Mutating a nanobody against a DUF86 domain protein

A phenylalanine marks this site on the DUF86 domain-containing protein from Methanosarcinales. It sits on a helix beside a glycine and near a leucine, making a hydrophobic patch in a largely charged surface. The binder is a 114-residue nanobody.

Target sequence: MEIDQDVIESKLDIIERNLEFLDEFEYTDSEEFLGSYRGVQAAKYSLLEITECCIDIASHIIAVKSMGRAEEYRGMFHLLGEKGVIEKDLAERLGDLAGFRNLLVHRYGDVDNAVVLEMIQSELADVVEFERAVVRFVDRGQ

Starting nanobody: QVQLVESGGGLVQVGGSLRLSCVVSGSVDDVFRMGWYRQAPGKRREMVADISSSDSAHYAGSVKGRFTISRDNAKKTSYLQMNNVKPEDTGVYYCRLLAIGIYWGQGTQVTVSS

Predicted complex (target, then binder):
Amino acid sequence: MEIDQDVIESKLDIIERNLEFLDEFEYTDSEEFLGSYRGVQAAKYSLLEITECCIDIASHIIAVKSMGRAEEYRGMFHLLGEKGVIEKDLAERLGDLAGFRNLLVHRYGDVDNAVVLEMIQSELADVVEFERAVVRFVDRGQ
Amino acid sequence: QVQLVESGGGLVQVGGSLRLSCVVSGSVDDVFRMGWYRQAPGKRREMVADISSSDSAHYAGSVKGRFTISRDNAKKTSYLQMNNVKPEDTGVYYCRLLAIGIYWGQGTQVTVSS
Repeated sequence: MEIDQDVIESKLDIIERNLEFLDEFEYTDSEEFLGSYRGVQAAKYSLLEITECCIDIASHIIAVKSMGRAEEYRGMFHLLGEKGVIEKDLAERLGDLAGFRNLLVHRYGDVDNAVVLEMIQSELADVVEFERAVVRFVDRGQ
Repeated sequence: QVQLVESGGGLVQVGGSLRLSCVVSGSVDDVFRMGWYRQAPGKRREMVADISSSDSAHYAGSVKGRFTISRDNAKKTSYLQMNNVKPEDTGVYYCRLLAIGIYWGQGTQVTVSS
């Protein structure tokens, strides 16, 4: 089965749109961020969308290339690292991002919004690196 | 309630070594990072090192190659091994936990003497 380039491109487009939006918070201090309810809610949703798209891309590649099974989202990135789609260190860092996505989904009201800002300012470079690795992987074909 | 308790601070000679420990007490799930920050008098608190749940470590440029961060998940403890210390390493060192919230210790003083 071939990788569906339309699926990959659609997910990358969503990631890029949200990364572009979140870039406005790169140098925002925590007081400014926490004082904007609309900004906080939008940022949380954008992080959620980015993370879900990364998981969807990983799931697609794993399924199409028959790379094995993962019990949870962190395991999906680990498999991509083992199979050389992404660097192993990147796989572990993306696993941390998947863990944060689970908090946003299952413990939404308990998440400290200062943590949201921290994740925006420190973790989005890993998403960009993931995008580049995916593009290289797809360009090389099978 | 989550508490962070630092230990191991004190006076150390230039070129010497010191090991800081931070123990997390209380119930905290899904710890993403444990880290060490420091604050010199009149300066902003700055990151020294952090380590992810997968043991991926990052260091400030000023300490890279001299300091090593590690963690022991079973003991809920992070360590900062400070080697070849310099006068500019003097400051209050704070343990930081990144999980569902951001948690800080009270800090431990490190003083590097010539």

Every structure and binding effect here is inferred by computation, and none has been measured. Numbering runs sequentially along each chain, without an antibody scheme.

At the start, the nanobody's CDR1 lays F32 against the target's G99, F100 and L103, while R33 reaches the target's S122 and E123. CDR2 meets the target's E92 and D96. CDR3 runs along the target from R107 to E118, including a loop at V111 and D112. All mutations are in the nanobody, and each mutant is compared with its parent, the best design up to that point.

1. F to L at position 32, in CDR1, is predicted to be a large improvement on the parent. The phenylalanine lay across the target's G99, F100 and L103, whereas the leucine rests only on F100. Around it, the binder's R33 gains a salt bridge to the target's E118, and its S53 and S54 backbone gain hydrogen bonds to the target's R74 and D96, respectively. The smaller side chain probably lets the neighboring residues settle closer. This mutant becomes the parent.

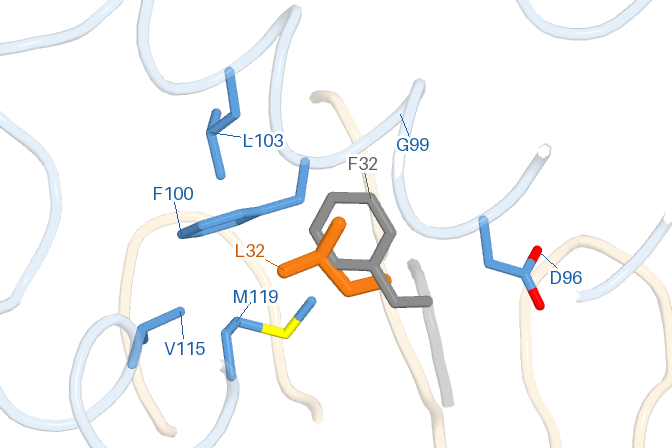
F to L at position 32 near the target's G99, F100 and L103, with the old side chain gray, the new one orange and target residues blue. The close-ups each come from a single predicted structure, whose polar contacts are dashed; the text follows the consensus of the predictions, so the two can differ.

2. S to Y at position 56 with R to K at position 96: a worse binder, by prediction. The CDR2 serine grazed the target's R93 and D96, and the tyrosine finds no lasting partner. In CDR3, lysine keeps the arginine's salt bridge to the target's E118, but the binder's R33 lets go of E118 and S122. That loss may be the cost, though either mutation could be behind it.

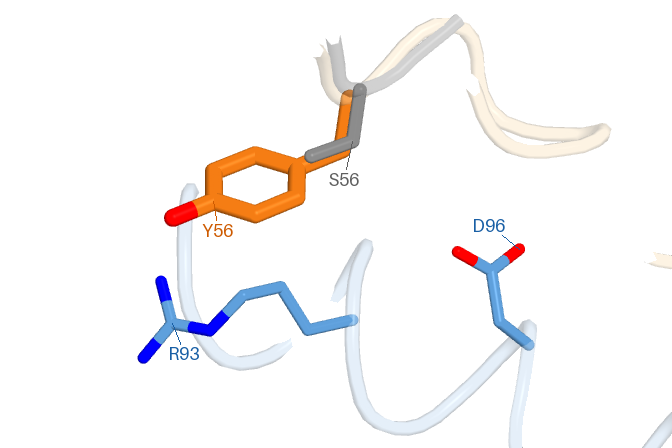
S to Y at position 56, with the target's R93 and D96.

3. For the mutant with A to P at position 99, predicted affinity declines sharply. This CDR3 alanine only brushed the target's L103 and V115, and the mutant cannot be placed reliably on the target. Proline restricts the backbone and removes an amide hydrogen, so it may distort the loop that presents the binder's L98 and I100.

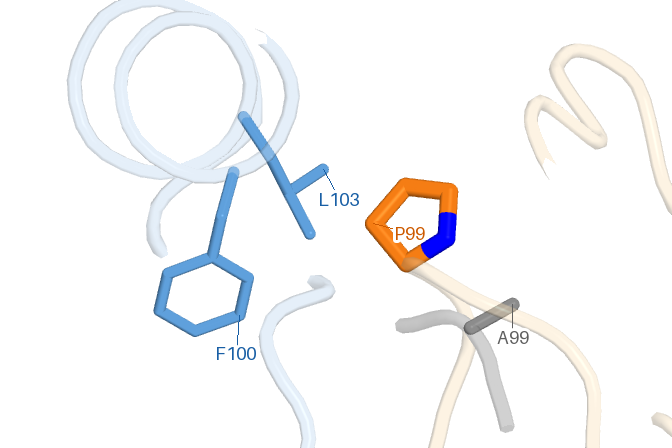
A to P at position 99, with the target's F100 and L103.

4. If the parent is changed from R to N at position 96, it is expected to bind less strongly. The arginine paired with the target's E118, while asparagine, short and neutral, holds no steady contact. In CDR2, the binder's S53 loses its hydrogen bond to the target's D96, and S54 leaves the target's E92. New contacts elsewhere apparently do not make up for these losses. Reach and positive charge both seem useful at position 96.

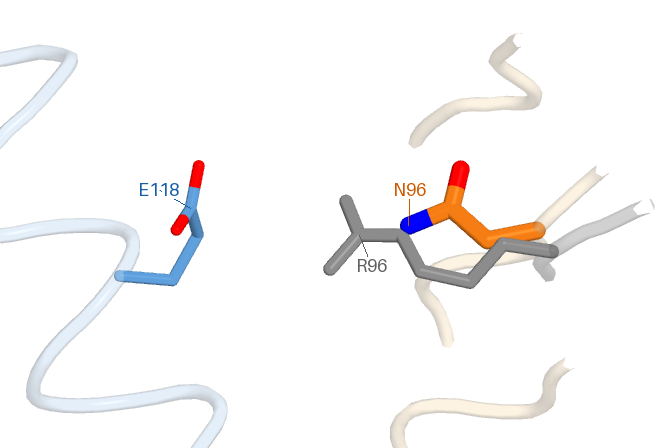
R to N at position 96, with the target's E118.

5. The predicted effect of R to H at position 33, together with R to K at position 96, is a large reduction in binding. R33 bridged the target's E118 and E123 and hydrogen-bonded to S122. Histidine, shorter and mostly uncharged, merely skims the target's D96 and E123. Lysine again keeps the bridge to E118, which makes position 33 the likelier culprit, although it is not tested alone.

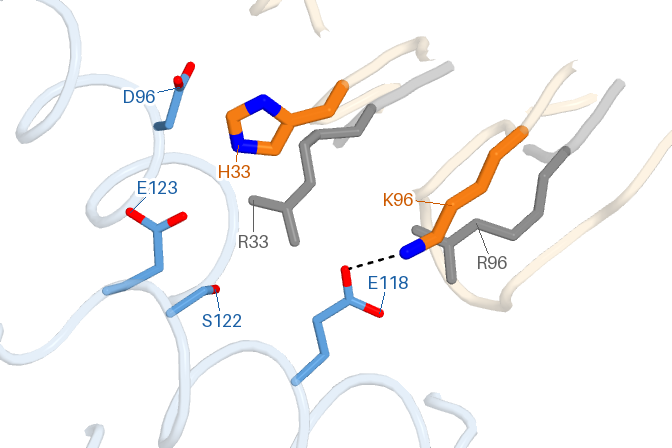
R to H at position 33 and R to K at position 96, with the target's D96, E118, S122 and E123.

6. L to H at position 98 is computed to be a large step back from the parent. The CDR3 leucine sat against the target's V115 and E118, and with histidine no dependable bound structure emerges. A rigid, polar ring is plausibly a poor substitute for an aliphatic side chain next to that valine.

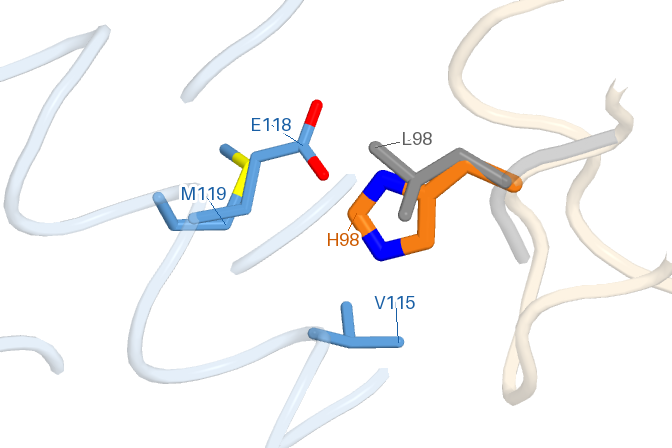
L to H at position 98, laid onto the parent's pose, with the target's V115, E118 and M119.

7. S to E at position 53 with G to F at position 101: a predicted loss of affinity. The serine hydrogen-bonded to the target's R74 and D96. Glutamate forms a salt bridge with R74 but gives up D96, whose like charge may repel it. In CDR3, phenylalanine leans on the target's D112, which the glycine hardly reached, but it offers that carboxylate no hydrogen bond. The binder's R33 also loses the target's S122. We cannot divide the cost between the mutations.

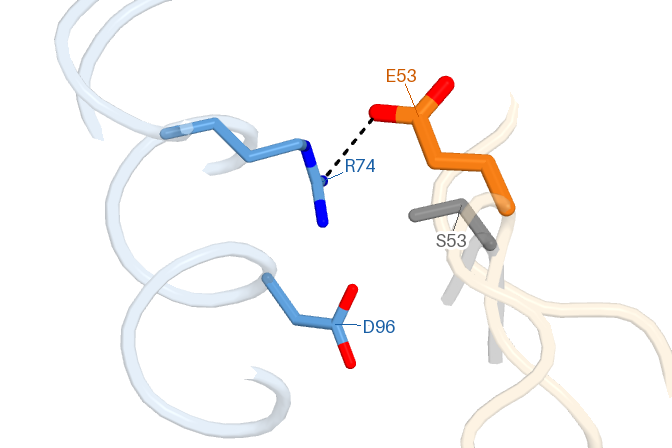
S to E at position 53, with the target's R74 and D96.

8. With I to V at position 102, modelled affinity declines. The CDR3 isoleucine was seated on the target's A114, while valine makes only glancing contact with D112, A114 and V115. The salt bridge from the binder's D29 to the target's R107 also goes. Valine, one carbon smaller, seems too short to keep this edge of the interface packed.

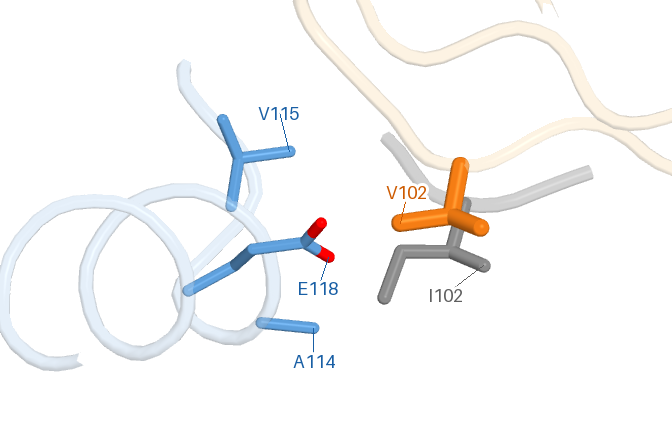
I to V at position 102, with the target's A114, V115 and E118.

9. Changing L to R at position 98 is expected to make the nanobody bind less strongly. The new contacts look attractive, since arginine still lies along the target's V115 and E118 and adds salt bridges to E118 and E123. But the binder's R33 loses E118 and S122, and its S54 backbone loses the target's D96. The new arginine probably competes with R33 for the same acidic patch. Taken with the histidine, this suggests that position 98 is best left nonpolar.

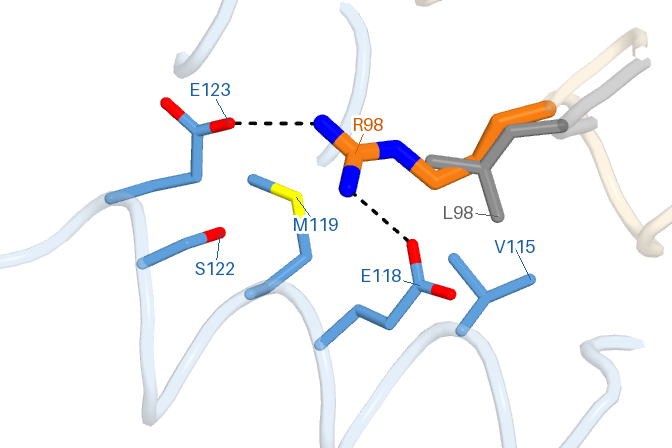
L to R at position 98, with the target's V115, E118, M119, S122 and E123.

10. The computed effect of D to E at position 30 with L to Y at position 32 is a steep reduction in binding. Glutamate rests on the target's L103 as aspartate did. Tyrosine keeps the leucine's contact with the target's F100 and extends to D96 and M119, yet the binder's R33 loses E118 and S122. R33 also lacked the E118 bridge when position 32 was phenylalanine, so an aromatic ring here may crowd the interface. A share for the glutamate cannot be excluded.

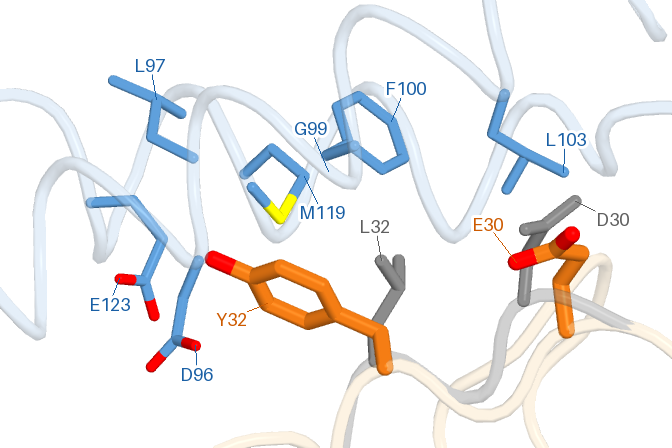
L to Y at position 32 and D to E at position 30, with the target's D96, G99, F100, L103 and M119.

11. S to N at position 54 with I to Y at position 100 is predicted to be a severe regression. The serine touched the target's E92 and hydrogen-bonded to D96. The isoleucine nestled against the target's R107, D110 and V111, with its backbone bonded to that of D112. The mutant has no trustworthy placement from which to read new contacts. Tyrosine may be too bulky for that niche, but the asparagine could also be responsible.

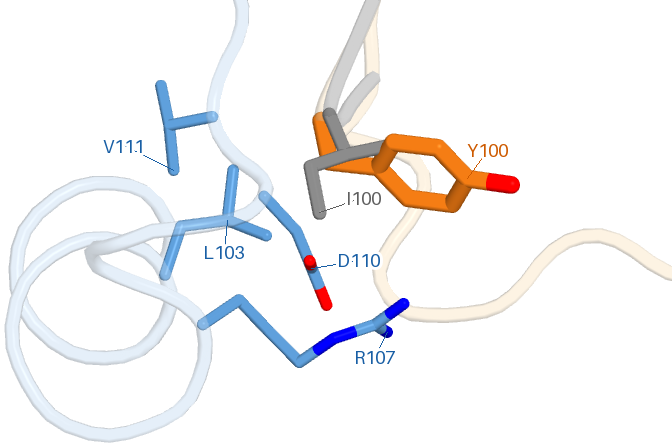
I to Y at position 100, with the target's L103, R107, D110 and V111.

12. D to M at position 30: essentially no change in predicted binding. Methionine keeps the contact with the target's L103 and adds N102, while the binder's S53 and S54 lose hydrogen bonds to the target's D96 and S54 slips off E92. Gains and losses may cancel, and the aspartate's charge seems dispensable in this parent. The mutation is not carried forward.

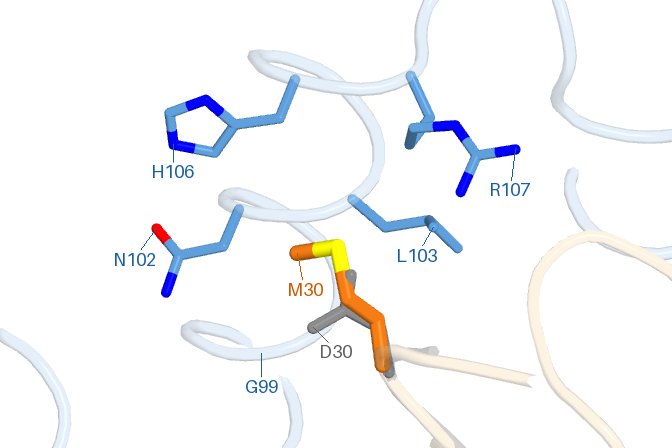
D to M at position 30, with the target's G99, N102, L103 and R107.

13. For the mutant with S to G at position 54 and G to T at position 101, predicted affinity improves. Glycine gives up the serine's hydrogen bonds to the target's D96 and only grazes E92. The binder's S52 also loses D96, but its S53 backbone picks that residue up. At position 101, where glycine made little contact, threonine sits against the target's D112 and hydrogen-bonds to it, as phenylalanine could not. That bond and a more pliable CDR2 are both plausible sources of the gain. The double mutant becomes the parent.

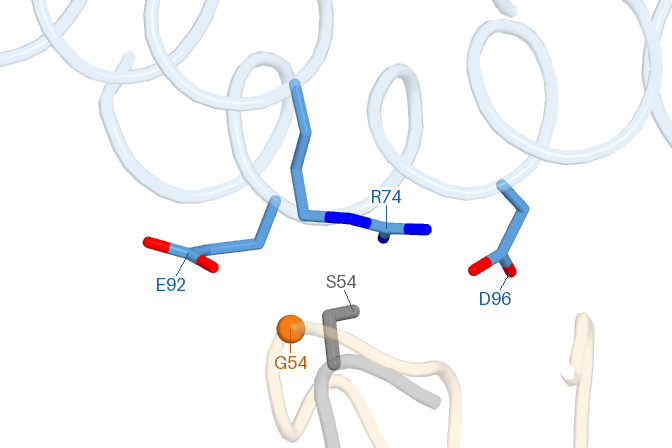
S to G at position 54, with the target's R74, E92 and D96.

14. Given S to E at position 53 and R to Y at position 96, the nanobody is expected to bind less strongly. Glutamate forfeits the serine's hydrogen bonds to the target's R74 and D96, and this time forms no salt bridge. Tyrosine scarcely reaches the target's E118, which the arginine held by charge. The binder's Y37 gains a hydrogen bond to E118, apparently too little to compensate. Either mutation could account for the decline.

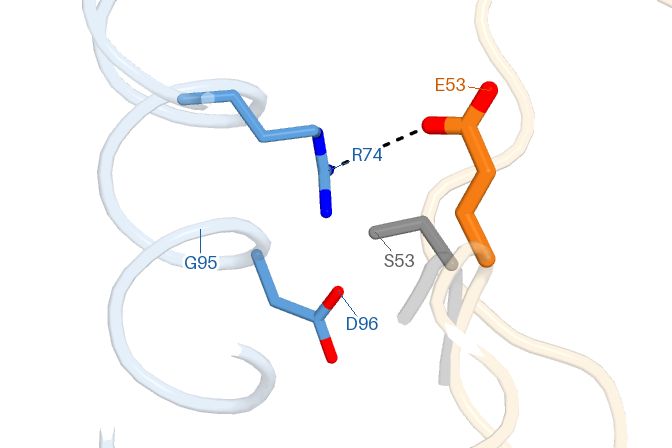
S to E at position 53, with the target's R74, G95 and D96.

15. The modelled effect of S to Y at position 53 with D to G at position 55 is an improvement in binding. Tyrosine trades the serine's side-chain hydrogen bonds for packing against the target's R74 and keeps the backbone bond to D96. An aromatic ring suits an arginine and, unlike glutamate, brings no negative charge near D96. The aspartate at position 55 had no lasting contact, and glycine lightly touches the target's E92, whose backbone now hydrogen-bonds to the binder's S52. Removing an acid near E92 may help too, so neither mutation gets sole credit. Both are kept.

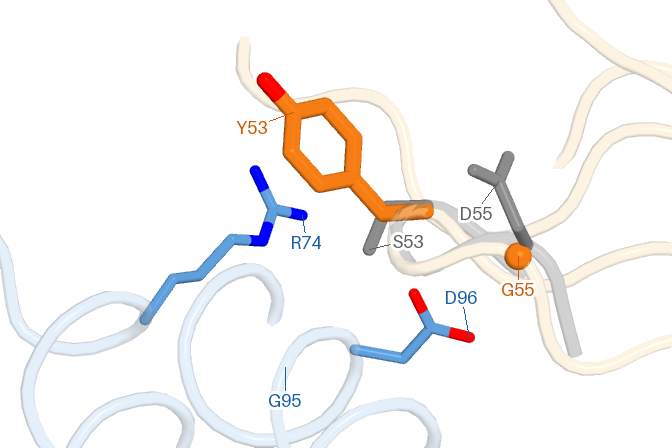
S to Y at position 53 and D to G at position 55, with the target's R74, G95 and D96.

This last mutant is the best design of the run, with a confidently modelled interface and predicted binding far stronger than at the start. It carries L32, Y53, G54, G55 and T101.

Final nanobody: QVQLVESGGGLVQVGGSLRLSCVVSGSVDDVLRMGWYRQAPGKRREMVADISYGGSAHYAGSVKGRFTISRDNAKKTSYLQMNNVKPEDTGVYYCRLLAITIYWGQGTQVTVSS

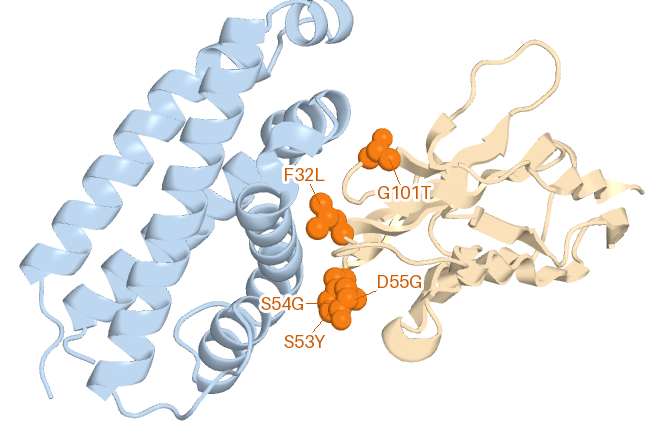
The final complex, with the target pale blue, the nanobody pale orange and the side chains that differ from the start as orange spheres.

For this target, the predictions favor a compact aliphatic side chain at binder position 32, over the target's G99, F100 and L103. They favor arginines at binder positions 33 and 96, the first serving the target's E118, S122 and E123, and the second E118. In CDR3, they favor leucine at 98 against the target's V115, isoleucine at 100 beside V111, isoleucine over valine at 102, and a small hydrogen-bond donor at 101 for the target's D112. In CDR2, they favor tyrosine at 53 against the target's R74, followed by glycines. The preferences at 33, 53 to 55, 100 and 101 rest on paired mutations and are less certain.

The predictions argue against aromatic rings at binder position 32, proline at 99, histidine or arginine at 98, and glutamate at 53. They also disfavor trading the arginines at 33 and 96 for shorter or neutral side chains, or adding a new contact at the expense of those R33 already makes.